The starting design was an 86-residue minibinder modelled against a PilZ domain-containing protein from Succinivibrionaceae.

Target sequence: MSGNKERRTFIRVELPIECRVILKGSVYDAKCLDLSATGMSLLLKNGSLAVGDSIQVISDDADDMPHIDAQAKVVRVIDPRSCKYGIKFEE

Starting binder sequence: SLKPHYSIRRLMRLLEELLAGAKAVKNKGPKLYKKELKKSYKKAERKLKSGGYSEEEFAMLIIARKMIKMIANGKLPIRVEAEEDQ

Here is the predicted structure of the unmutated complex.
Amino acid sequence: MSGNKERRTFIRVELPIECRVILKGSVYDAKCLDLSATGMSLLLKNGSLAVGDSIQVISDDADDMPHIDAQAKVVRVIDPRSCKYGIKFEE
Amino acid sequence: SLKPHYSIRRLMRLLEELLAGAKAVKNKGPKLYKKELKKSYKKAERKLKSGGYSEEEFAMLIIARKMIKMIANGKLPIRVEAEEDQ
Repeated sequence: MSGNKERRTFIRVELPIECRVILKGSVYDAKCLDLSATGMSLLLKNGSLAVGDSIQVISDDADDMPHIDAQAKVVRVIDPRSCKYGIKFEE
Repeated sequence: SLKPHYSIRRLMRLLEELLAGAKAVKNKGPKLYKKELKKSYKKAERKLKSGGYSEEEFAMLIIARKMIKMIANGKLPIRVEAEEDQ
């Protein structure tokens, strides 16, 4: 059953979601800029991240927004000047 | 629970399934597209109910329905990505 549809369609939604990032016990304010089944682009409002960092991303509680509480890894620095990062969910 | 928690990965996989169910008619007008999205949603809802419907699954279905409505109305931008991106 698994693998019978080898060419899955993946989607990425551009839905800003206010969230927090936890790295080594410290909490940082952030915004999810877009989201897929495999990860997200993340804007960090304070602090900085590096490729390889293991983080937890937790969305703010909002009624009409997806809930995020995920372990993830920083896999890309998209723009260090604007603190944008590529994040991959770990499961 | 005050905050039923579903996996974000599961929600996004569900969204992919719902949109795939209406892909063939996406460009045939918004009325037909919305009709097929509703049909796709009902199929997914029945499948989840048969597997033991939880509060987390109910919350996930509610958000997924809102998201496909926003997509169908042009209010939530999406990009379709190839599976080969690994």

All structures and binding changes here were computed, not measured, and reflect how a structure prediction model rated each variant's interface.

The binder's first helix set I8 and M12 against a largely hydrophobic target surface that included V13, L35, I68 and F89. Its third helix and N-terminal loop met the target loop around D64, P66 and H67. Near its C-terminus, a binder strand paired through backbone hydrogen bonds with target F10, R12 and E14.

## Round 1: R9V, E16W and M67V

Binder R9 had hydrogen-bonded to the backbone of target A37 and rested on F89. Binder E16 had lain against target F10 and I11, bonding to the I11 backbone, while binder M67 had covered target V13 and P66. If all three changes were applied, binding was predicted to drop sharply, and they were not kept.

V9 retained only target F89, W16 shifted to T9, and V67 reached only P66. Binder K66 gained a hydrogen bond to the backbone of target D63. The lost bonds and reduced packing probably outweighed that gain, but no single change could be blamed.

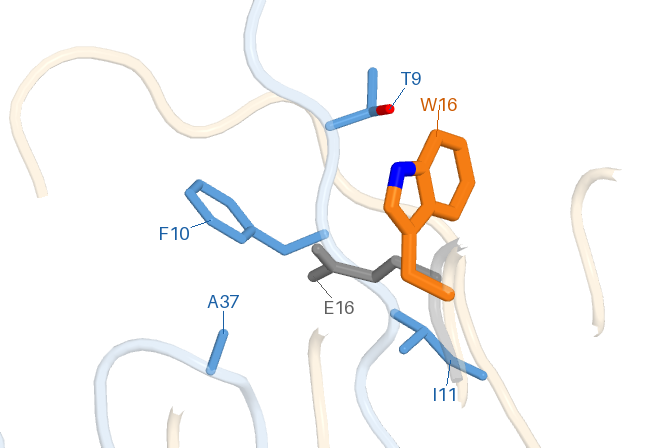
E16W is shown near target T9, F10, I11 and A37, with the old side chain gray, the new one orange and target residues blue. In every panel, a dashed line is a polar contact in that particular model; the description keeps to bonds found in a majority of the models.

## Round 2: K3L

K3, in the binder's N-terminal loop, had leaned on target D61. Scoring K3L suggested essentially unchanged binding in the model, so the starting design remained the running best.

The leucine found no lasting partner on the target, which implied that the D61 contact had contributed little.

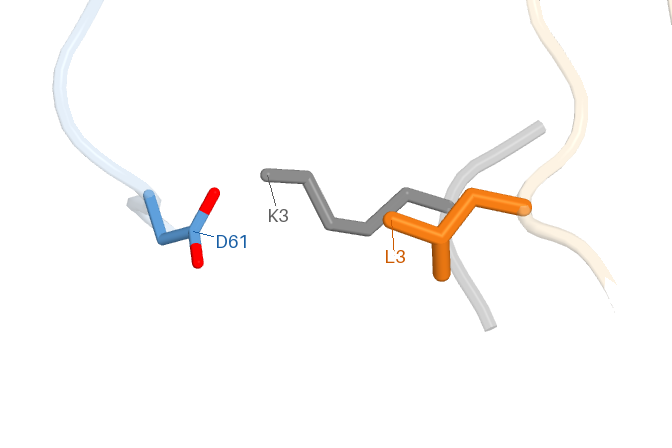
K3L is shown with target D61.

## Round 3: E84P

E84, in the binder's tail, had formed a salt bridge with target R7. Following E84P, the binder was expected to bind about as tightly as the running best, and the change was left out.

Proline made no stable target contact. The salt bridge from binder E81 to target R12 also disappeared, as did the packing of binder K66 against target D64. Such charge pairs may have been worth little, as is common where water competes for them.

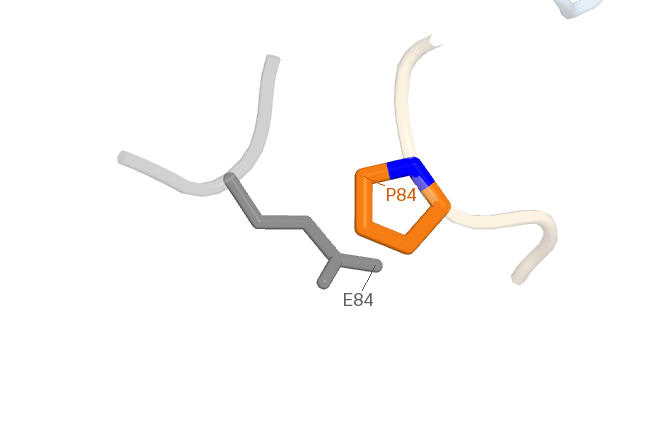
E84P is shown with the old binder laid onto the new pose and no target residue near enough to draw.

## Round 4: K3E

This change reversed the charge of the binder lysine that had touched target D61. Under the K3E variant, the computed interaction was largely unaffected, and the lysine stayed.

The glutamate sat near the like charge of D61. Elsewhere, binder E83 gained a backbone hydrogen bond with target R8, and binder R13 was no longer close to that arginine. Tolerance of both leucine and glutamate suggested that position 3 was peripheral.

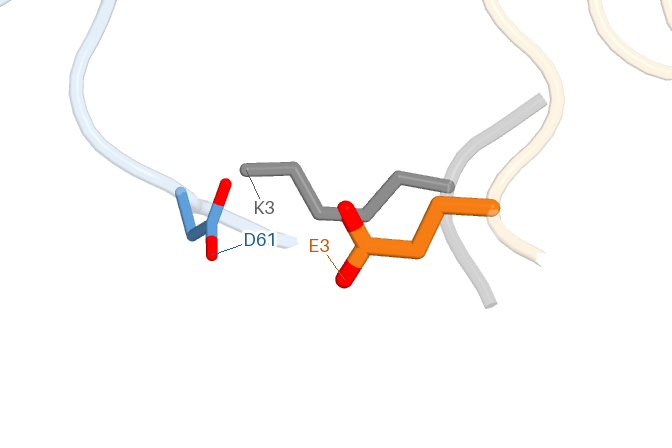
K3E is shown beside target D61.

## Round 5: Y6N

Y6, also in the binder's N-terminal loop, had rested against target H67 and hydrogen-bonded to its backbone. Swapping in Y6N left the design a weaker predicted binder, so it was set aside.

Asparagine held no steady contact, and binder R9 lost its hydrogen bond to target A37. Although polar, the new side chain was probably too short to span the gap that tyrosine had bridged.

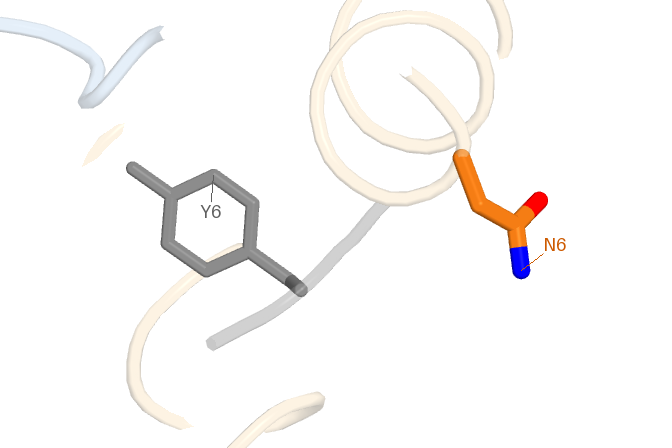
Y6N is shown with the old binder overlaid on the new pose and no target residue within drawing range.

## Round 6: Y6L

Leucine next replaced the same binder tyrosine at target H67. If Y6L was applied, binding was predicted to go down, and the running best stood.

Leucine only grazed H67 and had no side-chain group for a hydrogen bond. Binder R9 again lost its bond to target A37, while binder E83 gained a backbone bond with target R8. Hydrophobicity alone appeared insufficient at position 6.

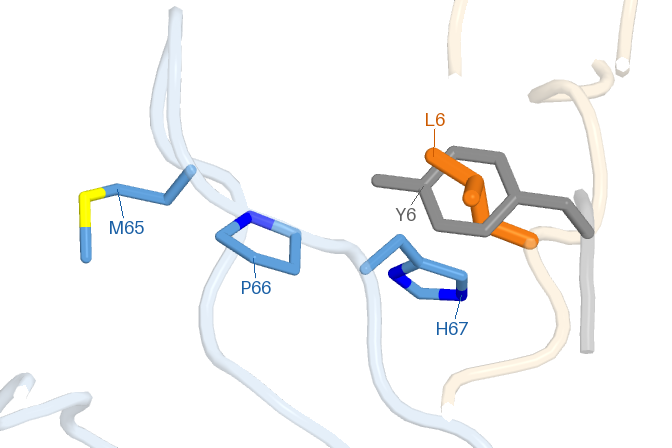
Y6L is shown with target M65, P66 and H67.

## Round 7: M67F

M67, on the binder's third helix, had contacted target V13 and P66. Scoring M67F pointed to poorer predicted binding, and methionine was retained.

Phenylalanine kept target P66 and exchanged V13 for L15. Binder Y6 stopped packing against target H67, binder L11 left target P66, and binder R9 lost its bond to target A37. The rigid ring may have shifted the binder's seating where a flexible methionine had fitted.

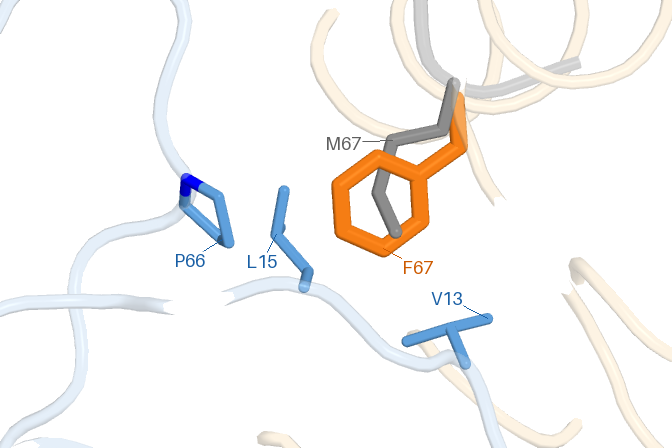
M67F is shown among target V13, L15 and P66.

## Round 8: Y6W

A larger aromatic took the place of binder Y6, which had both touched and hydrogen-bonded to target H67. Following Y6W, the binder was expected to hold the target less tightly, and the change was dropped.

Tryptophan lay against target P66 and H67 but made no bond to the H67 backbone. Asparagine, leucine and tryptophan had all lost that bond and all fared worse, suggesting that the placement of tyrosine's hydroxyl mattered more than bulk.

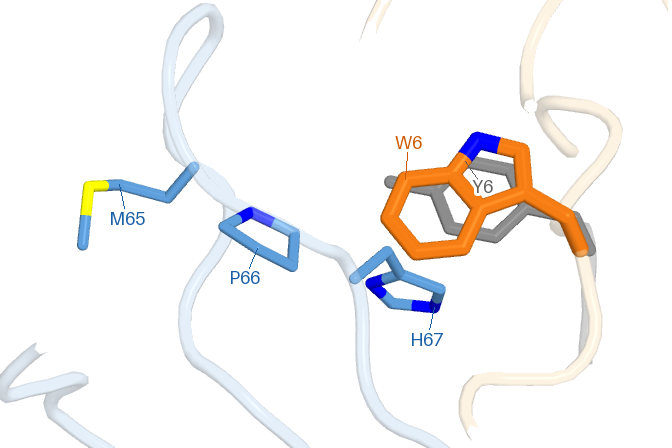
Y6W is shown alongside target M65, P66 and H67.

## Round 9: I78M

I78, on the binder's strand, had sat against target V13. Under the I78M variant, interaction with the target was predicted to be favoured, and this became the running best.

Methionine reached target I11 as well as V13. Binder K23, on the first helix, also came onto I11 and hydrogen-bonded to the side chain and backbone of target T9. Binder M12 and M67 lost contact with V13, and binder R13 was no longer near the like charge of target R8. The longer, unbranched side chain may have let both helix and strand settle around the target's strand.

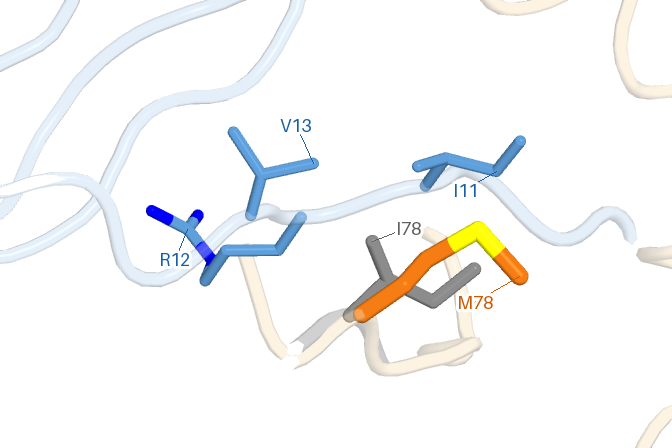
I78M is shown with target I11, R12 and V13.

## Round 10: A82V

A82, at the end of the binder's strand, had only brushed target R7 through F10. Scoring A82V suggested much the same modelled binding as the running best, so it was not carried forward.

Valine made fuller contact with target R7, but a little extra packing at this edge of the interface apparently added little.

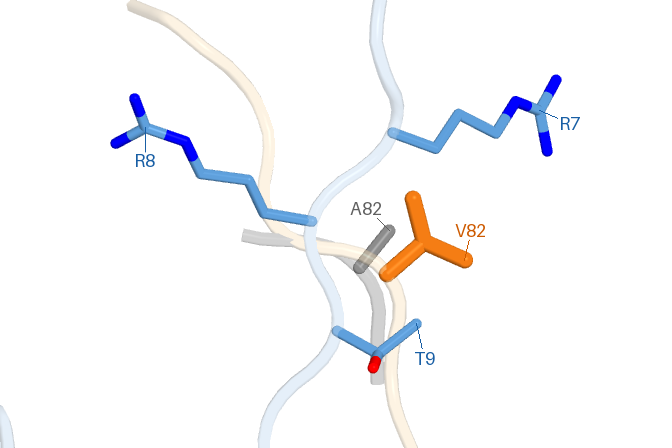
A82V is shown near target R7, R8 and T9.

## Round 11: E83Q

In the running best, binder E83 lay just beyond the strand, touching target R8 and sharing a backbone hydrogen bond with it. Swapping in E83Q left an about equally good predicted binder, and glutamate stayed.

Glutamine preserved both interactions. The position seemed not to need a negative charge, consistent with a bond made through the main chain.

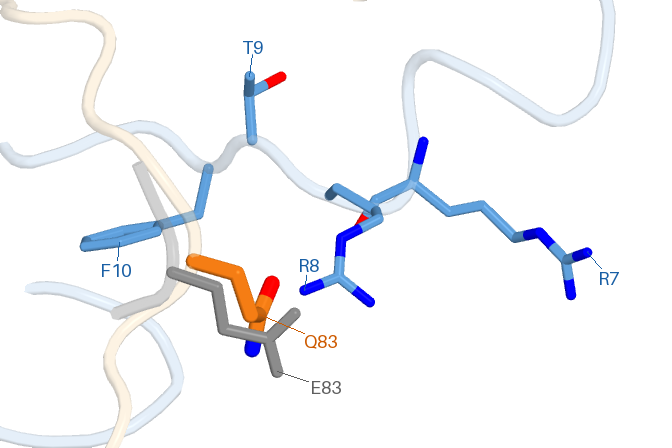
E83Q is shown with target R7, R8, T9 and F10.

## Round 12: I71G, E81R and A82M

Binder I71, on the third helix, had lightly touched target V13, and binder A82 had skimmed target R7 through F10. Binder E81 had paired with the backbone of target F10, contacted F10 and R12, and formed a salt bridge with R12. If these changes were applied together, predicted binding fell steeply, and none was kept.

The model could not place this variant with confidence, so its contacts offered no explanation. Arginine might have repelled target R12, and glycine might have loosened the helix, but neither effect was isolated.

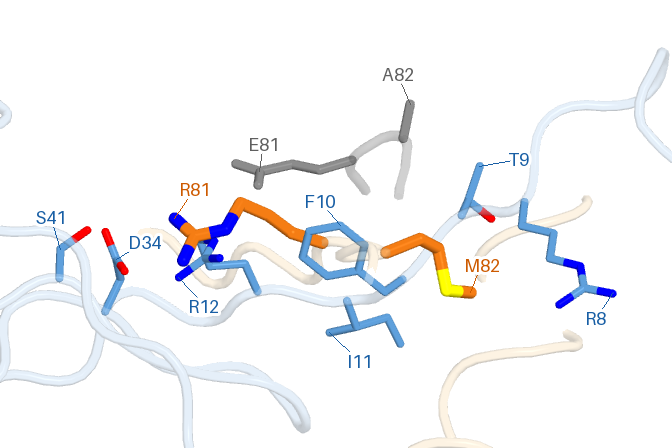
E81R and A82M are shown with the variant laid onto the earlier design's pose, near target R8 through R12, D34 and S41.

## Round 13: I8G

I8, on the binder's first helix, had nestled among target L35, I68 and F89. Scoring I8G indicated far poorer predicted binding, and isoleucine was retained.

Glycine kept only a faint contact with L35. Binder M12 picked up target I11 and V13, and binder A82 met target R7, while binder M67 lost target P66. The likeliest cause of the drop was the vacated hydrophobic patch, perhaps compounded by glycine's poor fit to helices.

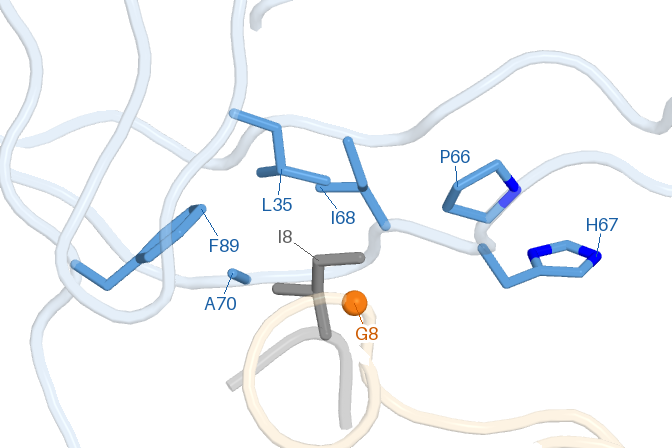
I8G is shown with target L35, P66, H67, I68, A70 and F89.

## Round 14: K3N, I63Q and P77I

Binder K3 by now had no stable target contact. Binder I63, on the third helix, had rested on target P66, and binder P77, on the strand, had touched target E14 and paired with its backbone. Following these changes, the binder was predicted to bind more tightly, and all three joined I78M in the running best.

Q63 kept target P66 and added a hydrogen bond to the D64 backbone. I77 preserved the E14 interactions, and N3 just reached target H67. Binder I8, M12 and M70 gained packing against target P66, V13 and D64 respectively, while binder K66, M78 and R79 lost theirs against target D64, V13 and R12. Glutamine's new bond and isoleucine's preference for strands were both plausible contributors, though the credit could not be divided.

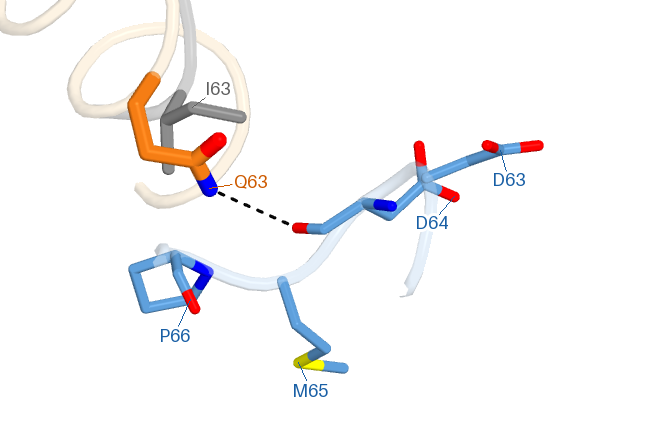
I63Q is shown beside target D63, D64, M65 and P66.

## Round 15: L19F, Q63E and E83A

Binder L19, on the first helix, had scarcely reached target I11, and binder Q63 had bonded to target D64 while contacting P66. Binder E83 had paired with the backbone of target R8 and touched F10. Under this variant, the modelled interaction was disfavoured, and the running best stood.

F19 sat more fully on target I11, and A83 kept the backbone bond while leaning on R8. E63 retained P66 but lost the D64 bond. Binder I71 gained target V13, but binder L11 and L15 left target P66 and I11, and binder R9 lost a salt bridge with target E91. A charged glutamate cannot donate a side-chain hydrogen bond and may have suited the acidic target loop poorly, although it was not tested alone.

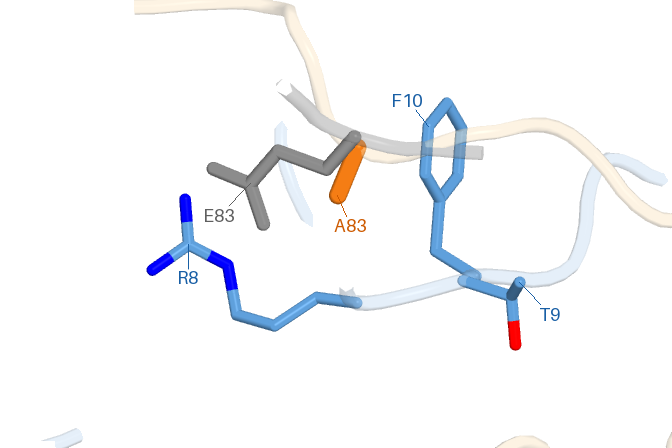
E83A is shown with target R8, T9 and F10.

## Round 16: R9I

Binder R9 now lay against target F89 and E91, with a salt bridge to E91. Swapping in R9I left a binder predicted to be about as good, and arginine stayed.

Isoleucine touched the same residues without the salt bridge, suggesting that packing was enough here. The similar valine of round 1 had come with other changes and in an earlier design, so that loss did not establish a need for arginine.

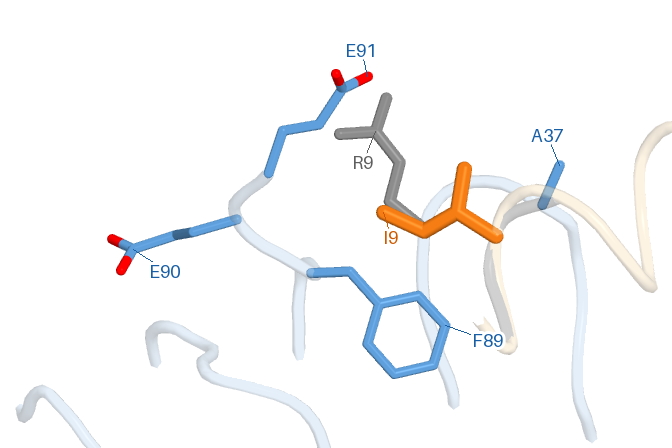
R9I is shown near target A37, F89, E90 and E91.

## The final design and what the target favours

The best design came from round 14 and carried K3N, I63Q, P77I and I78M. Its predicted binding was far better than that of the start, and its interface was modelled with confidence.

Final binder sequence: SLNPHYSIRRLMRLLEELLAGAKAVKNKGPKLYKKELKKSYKKAERKLKSGGYSEEEFAMLIQARKMIKMIANGKLIMRVEAEEDQ

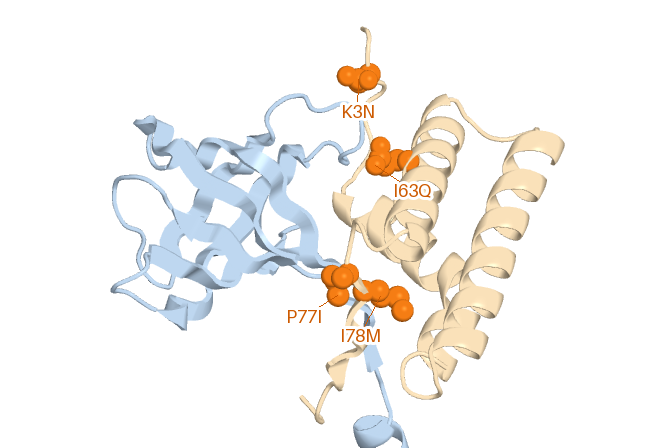
The whole final complex is shown with the target pale blue, the binder pale orange and side chains that differ from the start as orange spheres.

The predictions favoured a substantial hydrophobic side chain at binder position 8, facing target L35, I68 and F89, and tyrosine at position 6 to bond with the target H67 backbone. Methionine was preferred to phenylalanine at binder position 67, beside target P66, and to isoleucine at 78, beside target I11. The best design also paired its strand along target R8 to E14, set binder E81 against target R12, and offered the acidic loop a neutral hydrogen bond donor in Q63. Support for those last two side chains, and for I77, came only from combined changes.

Binder positions 3, 9, 82, 83 and 84 tolerated the single changes tried, including those that removed salt bridges. The predictions argued against glycine at 8, replacing tyrosine at 6, and phenylalanine at 67. With less certainty, they also discouraged an acid at 63 and the combinations that put tryptophan at 16 with valine at 67, or glycine at 71 with arginine at 81.